# Mutating an antibody Fv against the sulfur carrier protein ThiS

The site on ThiS posed a mixed chemical problem: nonpolar side chains from a helix, strands and a loop lay among lysines, glutamates and amides. A binder had to cover the greasy surface while accommodating its polar neighbors. All structures and binding effects here were computed, and none was tested experimentally.

Target: MIAIKVNQEDHHILENITLQEFVENLKIQTNGIAIAINNTVVKKTDWSSRLLQNNDDILIIKSTQGG

Starting Fv: VH: EVQLVESGPGLVQPSQSLSITCTVSGFSSSLDAVHWVRQSPGKGLEWLGVILFLDWKYYNAAFISRLSITKDNSKSQVFFKMNSLQPNDTAVYYCDRRDISPGGKRYWGQGTLVTVSA VL: DVLMTQSPLSLPVSLGDQASISCRSSQTLPDSNGGSFLEWYLQKPGQSPKLLIYKANNKFYGVPDRFSGSGSGTDFTLKISRVEAEDLGVYYCFQSSQNTGTFGGGTKLEIK

Here is the predicted structure of the unmutated complex.
């Protein structure tokens, strides 16, 4: 288990989870979102290779609002 | 302990709108999904829709023209609104909160009966 | 829309019997992170549904070992190795691919 922060909320997740896998568990549409880890934007092409680490500070931003 | 309570009107006249509030007491996370499900008397479960993280919403296609789900995270409330009710919309309406955590916990409300008079 | 077809609609058993309930989807359910987004619920009279199995074959917290789920693609099965009185009620499968959901029609597990 590792500790991460997502949009200022603390969470505990299994080790060896990629950012792509984490986002898939949220079940939101990935078009129109941007993600930063530790204040650095992670390009969508890098989500599958970015392994989440203990104390990662993750910010997920929606660029459009759905109804 | 996390609890969900549906608060609805009980009785609704035909063609009126239904509003139900699902209130989460105890711990709640903005990452959690809240699903809405109904069950007509003597029938099976019917999925109506979901509101997700960042207010993404998905609705059952049969209900999309008359259903609206919204939330207020500061109050830990999710709002269900359905327009143009008819007698066959009589059902017990449930909210179902799903944790994002691995093996995610599920919290169902007790359900609220909504009767649409004939 | 994904349709879920459960069979049988009614399953009469004696206590101690093995029970098997089938659920079939109209479309292949994608396998993601070790399982399809397919769940099994039990609803007892007067109660909210209770989750038994998630991602096709994972037992939910507190669910007895006599329950098991299996299947992939379009065919999914819930098995109860030895039915107890507390297992009686209506069982539903549920799919949630791409965040839209569909319940099966239900299977009533009841005493012969």
């Amino acid at each position: 288990m590792i500790a991460i922060k997502v949009n200022q909320e603390d969470h505990h997740i299994l080790e060896n989870i990629t950012l792509q896998e984490f986002v898939e568990n949220l079940k939101i549409q990935t078009n129109g979102i941007a993600i930063a880890i530790n204040n650095t934007v992670v390009k969508k092409t890098d989500w599958s290779s970015r392994l989440l680490q203990n104390n990662d500070d993750i910010l997920i931003i929606k660029s459009t609002q759905g109804g | 302990e996390v609890q969900l309570v549906e608060s609805g009107p009980g009785l609704v006249q035909p063609s009126q709108s239904l509003s139900i509030t699902c209130t989460v007491s105890g711990f709640s996370s903005s990452l959690d999904a809240v699903h809405w499900v109904r069950q007509s008397p003597g029938k099976g479960l019917e999925w109506l829709g979901v509101i997700l993280f960042l207010d993404w919403k998905y609705y059952n296609a049969a209900f999309i023209s008359r259903l609206s789900i919204t939330k207020d995270n500061s109050k830990s409330q999710v709002f269900f609104k359905m327009n143009s009710l008819q007698p066959n919309d009589t059902a017990v309406y449930y909210c179902d909160r799903r944790d994002i955590s691995p093996g995610g916990k599920r919290y169902w409300g007790q359900g609220t009966l909504v009767t649409v008079s004939a | 829309d994904v349709l879920m077809t459960q069979s049988p609609l009614s399953l009469p058993v004696s206590l101690g019997d093995q029970a098997s309930i089938s659920c079939r989807s109209s479309q292949t359910l994608p396998d993601s992170n070790g399982g399809s987004f397919l769940e099994w619920y039990l609803q007892k009279p007067g109660q909210s549904p209770k989750l038994l199995i998630y991602k096709a074959n994972n037992k939910f917290y507190g669910v007895p070992d006599r329950f098991s789920g299996s299947g992939s693609g379009t065919d999914f099965t819930l098995k109860i190795s030895r039915v107890e009185a507390e297992d009686l009620g209506v069982y539903y499968c549920f799919q949630s691919s791409q965040n839209t959901g569909t319940f099966g029609g239900g299977t009533k597990l009841e005493i012969k």

Numbering ran sequentially along each chain, rather than by an antibody convention. Each round modified the incumbent, the best design so far, and was compared with it.

## Round 1: light-chain N to V at position 33

In CDR-L1, N33 rested against target E21. Predicted binding was essentially unchanged, and the mutation was set aside. Valine only grazed target E24, suggesting that the original contact mattered little.

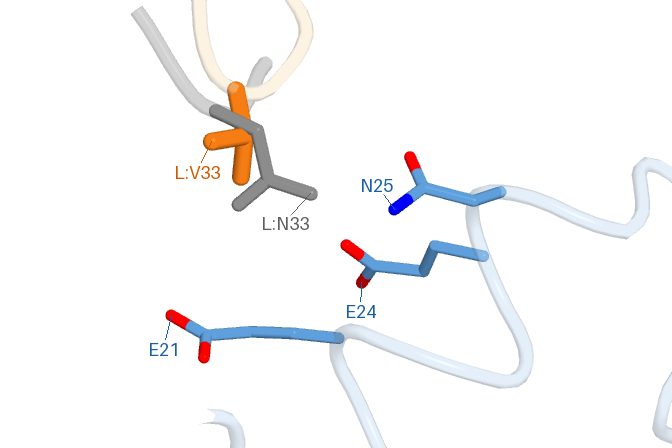
Light-chain N to V at position 33 near target E21, E24 and N25, with the old side chain gray, the new orange and target residues blue. Dashes in these pictures mark polar contacts in a single prediction; the discussion ignores those that don't recur across predictions.

## Round 2: light-chain F to W at position 37

F37, also in CDR-L1, lay against target K27. The variant was a better predicted binder and became the incumbent. Tryptophan retained K27 and reached target N25, probably because its larger ring covered more surface.

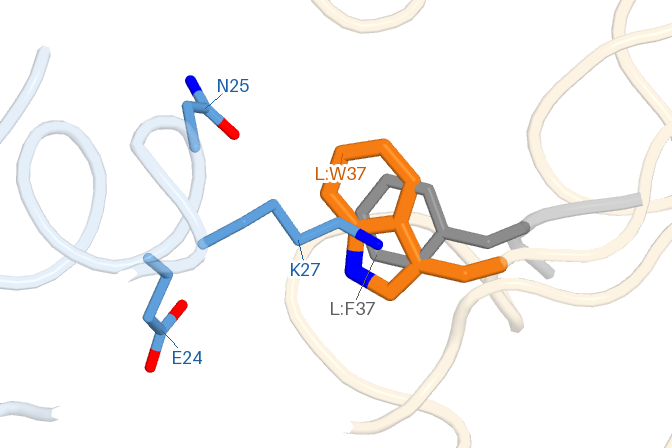
Light-chain F to W at position 37, with target E24, N25 and K27.

## Round 3: heavy-chain Y to A at position 58

Y58 in CDR-H2 contacted target Q29. Truncation left expected affinity about level, and the incumbent stayed. Alanine made no lasting contact, so the ring appeared dispensable.

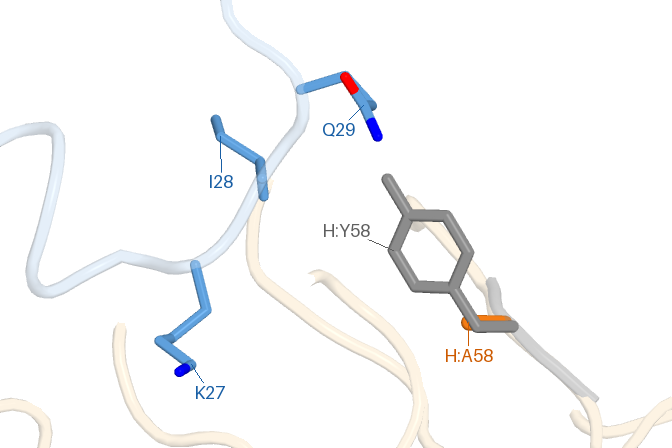
Heavy-chain Y to A at position 58, with target K27, I28 and Q29.

## Round 4: heavy-chain L to V at position 54

L54 in CDR-H2 touched target I60 and K62, with a backbone hydrogen bond to the latter. Predicted binding was much weaker, and leucine was retained. No reliable pose emerged, leaving the cause uncertain.

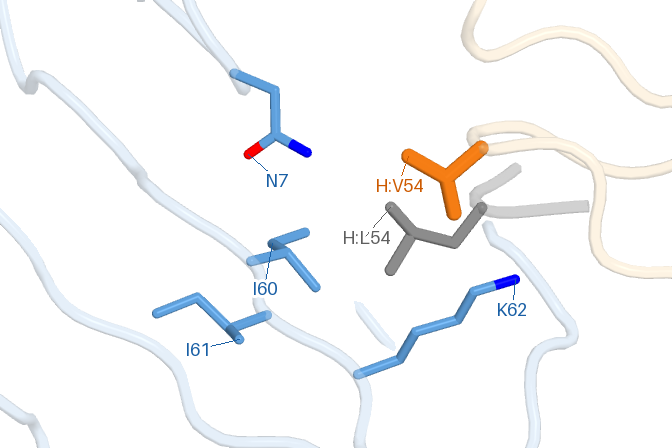
Heavy-chain L to V at position 54, with target N7, I60, I61 and K62.

## Round 5: heavy-chain I to V at position 100 and light-chain N to V at position 33

Heavy-chain I100 in CDR-H3 met target F22 and L26, while light-chain N33 met target E21. The pair was expected to enhance affinity, and both were carried forward. V100 contacted target N25 and L26, and V33 kept E21. The earlier neutrality of V33 hinted that a better fit at position 100 was responsible, but V100 was never tried alone.

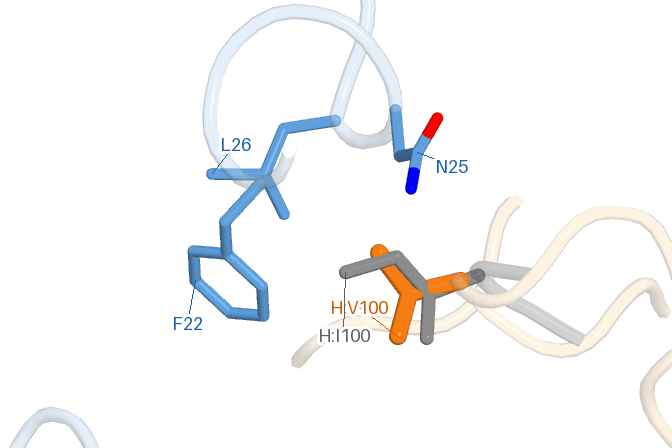
Heavy-chain I to V at position 100, with target F22, N25 and L26.

## Round 6: heavy-chain F to I at position 53

F53 in CDR-H2 spanned target L26, I28 and I60. This mutation gave a poorer predicted binder and was dropped. Isoleucine reached only I28, apparently too small to bridge the nonpolar patch.

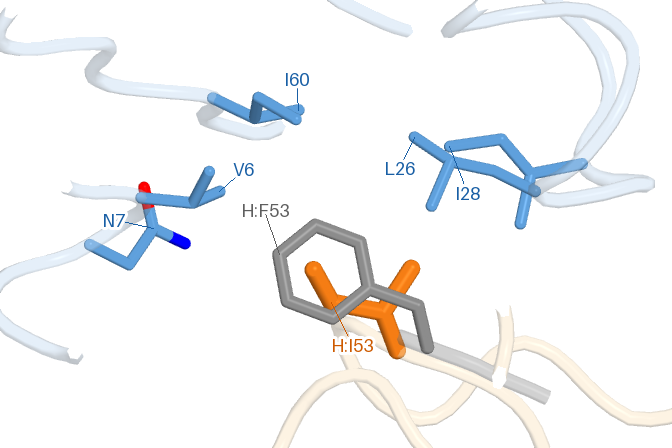
Heavy-chain F to I at position 53, with target V6, N7, L26, I28 and I60.

## Round 7: heavy-chain L to E at position 52 and L to Y at position 54

In CDR-H2, L52 leaned on target K27 and I28, and L54 on target I60 and K62. Predicted binding weakened sharply, and neither mutation was kept. The complex could not be modeled with confidence. Burying a charge or crowding in a ring might have been costly, but the effects were inseparable.

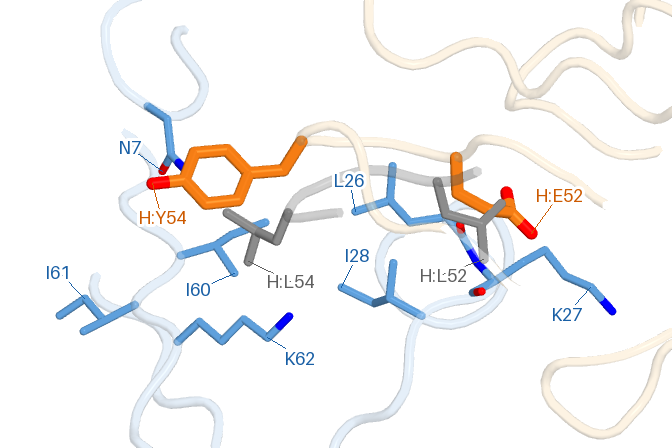
Heavy-chain L to E at position 52 and L to Y at position 54, with target K27, I28, I60 and K62.

## Round 8: heavy-chain S to N at position 30

S30 in CDR-H1 hydrogen-bonded to target E9 through both backbone and side chain. The mutation was expected to reduce affinity and was discarded. Asparagine preserved only the backbone bond, and although heavy-chain S29 gained a bond to E9, the short hydroxyl at position 30 probably fitted better.

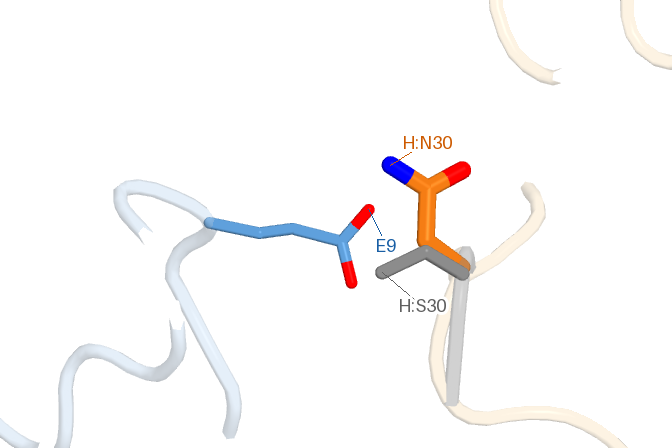
Heavy-chain S to N at position 30, with target E9.

## Round 9: light-chain V to T at position 33 and W to R at position 37

V33 touched target E21, and W37 covered target N25 and K27. The result was a far poorer predicted binder, so the incumbent stood. Threonine merely brushed target E21 and E24, arginine placed positive charge beside K27, and light-chain S96 lost its hydrogen bonds to that lysine. Repulsion was a plausible cause, though neither mutation was isolated.

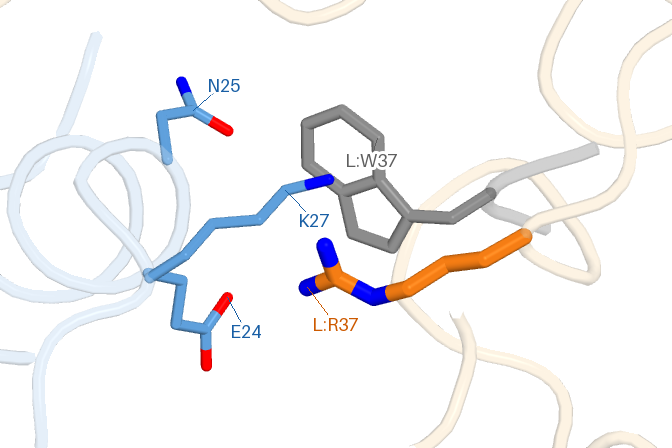
Light-chain W to R at position 37, with target E24, N25 and K27.

## Round 10: heavy-chain P to S at position 102

P102 in CDR-H3 sat against target N25. Expected affinity fell steeply, and proline stayed. Serine only skimmed target L14, while heavy-chain F53 lost target I28 and heavy-chain S30 lost its backbone bond to target E9. These distant changes suggested that proline had helped fix the loop and the overall pose.

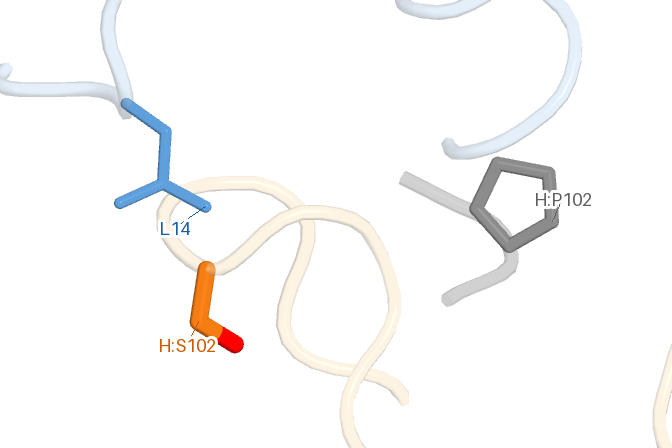
Heavy-chain P to S at position 102 near target L14, with the old binder overlaid on the new pose.

## Round 11: heavy-chain W to E at position 56

W56 in CDR-H2 lay across target I28, Q29 and K62. Predicted binding was stronger, making this the new incumbent. Glutamate still contacted I28 and Q29, hydrogen-bonded to the Q29 backbone and formed a salt bridge with K62. These polar gains evidently outweighed heavy-chain L54 losing target I60 and its backbone bond to K62.

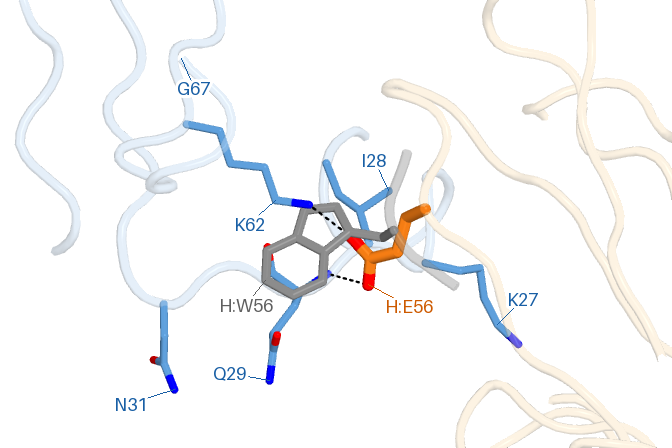
Heavy-chain W to E at position 56, with target I28, Q29 and K62 among the residues drawn.

## Round 12: heavy-chain R to E at position 98 and light-chain W to F at position 37

Heavy-chain R98 in CDR-H3 had no persistent target contact, whereas light-chain W37 met target N25 and K27. Together the mutations were expected to reduce affinity and were not adopted. E98 formed a salt bridge with K27, F37 traded N25 for target E24, and light-chain S96 lost its backbone bond to K27. This round could not apportion the loss.

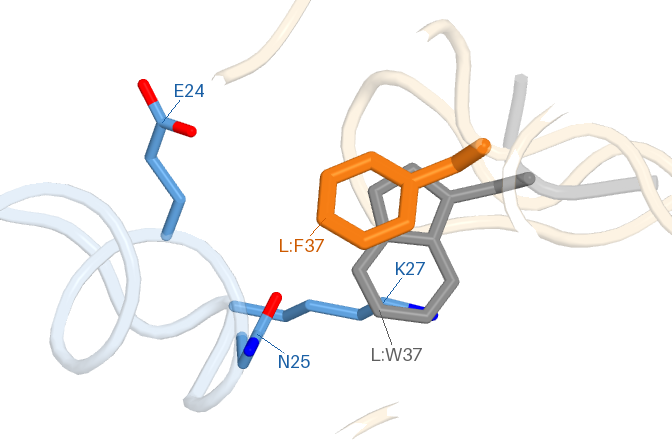
Light-chain W to F at position 37, with target E24, N25 and K27.

## Round 13: light-chain W to F at position 37

Here W37, resting on target N25 and K27, was reverted alone. Predicted binding was weaker, so tryptophan remained. Phenylalanine touched only K27, supporting the value of the broader ring.

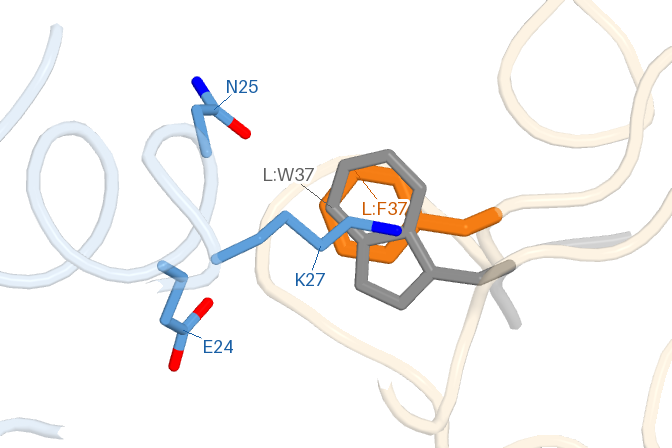
Light-chain W to F at position 37, with target E24, N25 and K27.

## Round 14: heavy-chain Y to R at position 58

Y58 now only grazed target K27 and Q29. The variant was a comparable predicted binder and did not displace the incumbent. Arginine hydrogen-bonded to the K27 backbone, while heavy-chain L52 lost target I28. As with alanine, the position seemed tolerant.

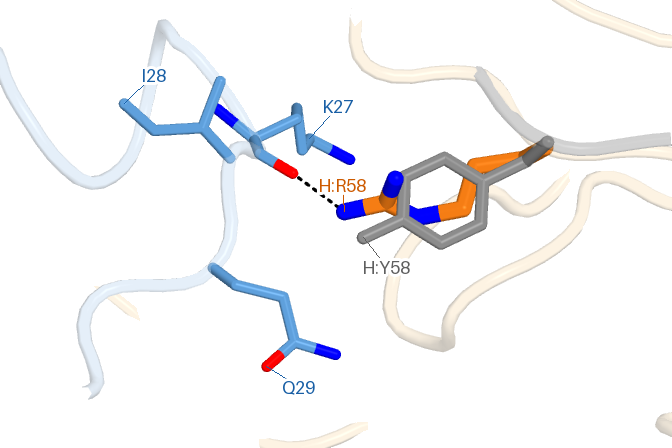
Heavy-chain Y to R at position 58, with target K27, I28 and Q29.

## Round 15: heavy-chain P to G at position 102

P102 still contacted target N25. Glycine was expected to reduce affinity and was rejected. It lost N25 and made only glancing contact with target L14 and I17, again consistent with proline positioning the loop.

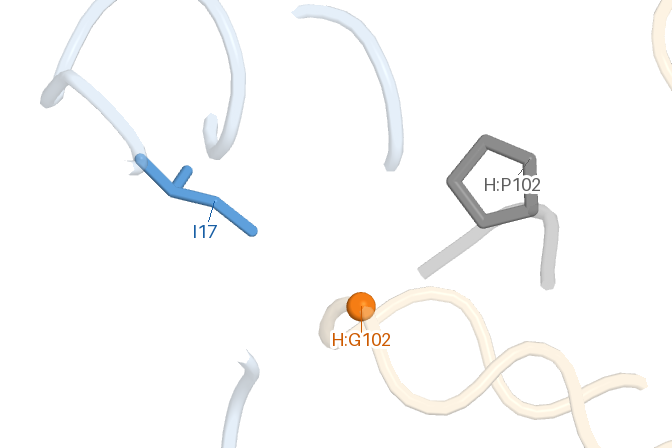
Heavy-chain P to G at position 102 near target I17, with the old binder overlaid on the new pose.

## Round 16: heavy-chain R to E at position 98

R98, which lacked a stable target contact, was changed alone. Predicted binding was much weaker, and arginine was kept. Glutamate again paired with target K27, and light-chain S96 again lost its backbone bond there. The bridge may have disturbed a better arrangement, although the contacts did not explain why round 12 was milder.

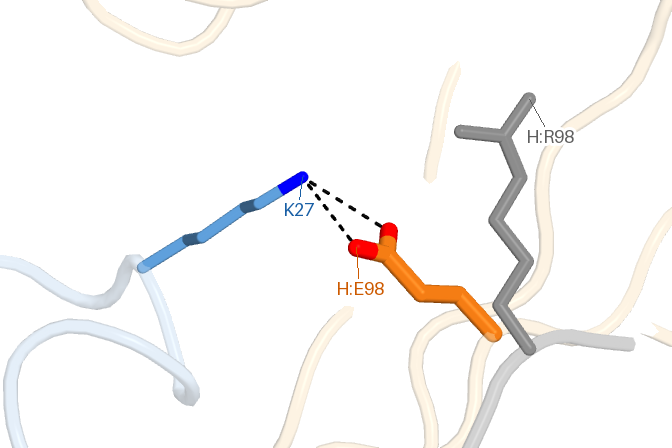
Heavy-chain R to E at position 98, with target K27.

## Round 17: heavy-chain S to Y at position 101

S101 in CDR-H3 scarcely reached target L14. Tyrosine made a poorer predicted binder and was not retained. It contacted target I13 and F22, but heavy-chain L31 lost F22 and heavy-chain S29 switched from target H11 to E9. The ring probably displaced useful contacts.

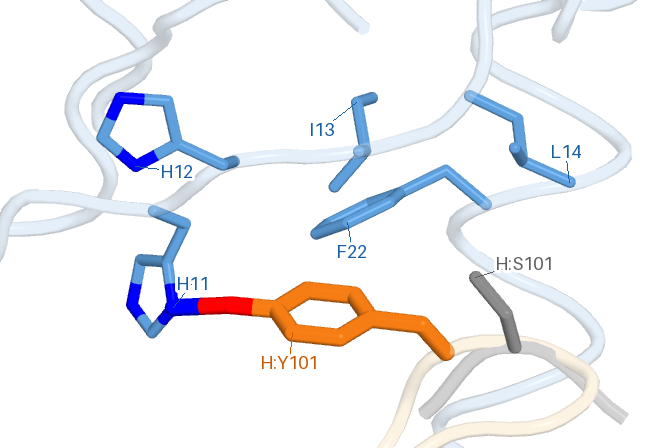
Heavy-chain S to Y at position 101, with target H11, H12, I13, L14 and F22.

## Round 18: heavy-chain P to I at position 102 and light-chain W to F at position 37

Heavy-chain P102 and light-chain W37 both touched target N25, and W37 also covered target K27. The pair was expected to reduce affinity greatly, leaving the incumbent in place. I102 moved to target L14, and F37 lay on target E24 and K27. Both had left N25, and both plausibly contributed.

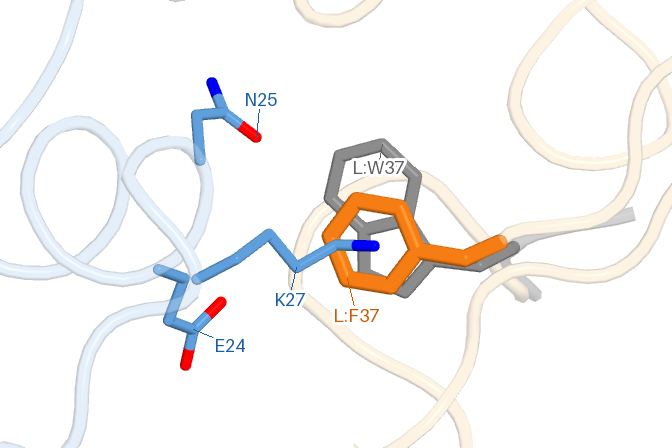
Light-chain W to F at position 37, with target E24, N25 and K27.

## The final design

The round 11 design was best overall, combining heavy-chain E56 and V100 with light-chain V33 and W37. Its predicted binding was much stronger than that of the starting Fv, with moderate confidence in the modeled interface.

Final Fv: VH: EVQLVESGPGLVQPSQSLSITCTVSGFSSSLDAVHWVRQSPGKGLEWLGVILFLDEKYYNAAFISRLSITKDNSKSQVFFKMNSLQPNDTAVYYCDRRDVSPGGKRYWGQGTLVTVSA VL: DVLMTQSPLSLPVSLGDQASISCRSSQTLPDSVGGSWLEWYLQKPGQSPKLLIYKANNKFYGVPDRFSGSGSGTDFTLKISRVEAEDLGVYYCFQSSQNTGTFGGGTKLEIK

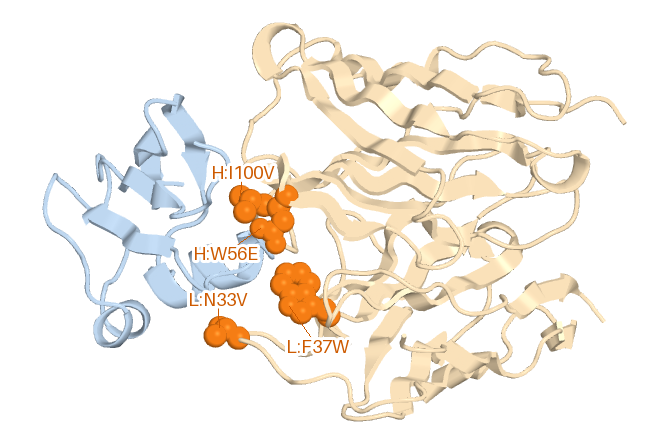
The final complex, with the target pale blue, the binder pale orange and mutated side chains as orange spheres.

## What the predictions favored

The predictions favored nonpolar cover for target V6, F22, L26, I28 and I60, supplied by heavy-chain L31, L52, V100 and the aromatic F53. Around this core, they favored a carboxylate at heavy-chain 56 for target K62 and the Q29 backbone, and a small hydroxyl at heavy-chain 30 for target E9. Target N25 and K27 were best served by the broad ring of light-chain W37, with heavy-chain P102 against N25 and light-chain S96 hydrogen-bonding to K27. Heavy-chain 58 and light-chain 33 appeared more forgiving.

Changes to avoid included replacing heavy-chain P102 or L54, shrinking heavy-chain F53 or light-chain W37, adding bulk at heavy-chain 101 and, probably, placing positive charge at light-chain 37. Nor did every salt bridge help: glutamate improved predicted binding at heavy-chain 56 but weakened it at heavy-chain 98, where it appeared to disrupt the existing hold on target K27.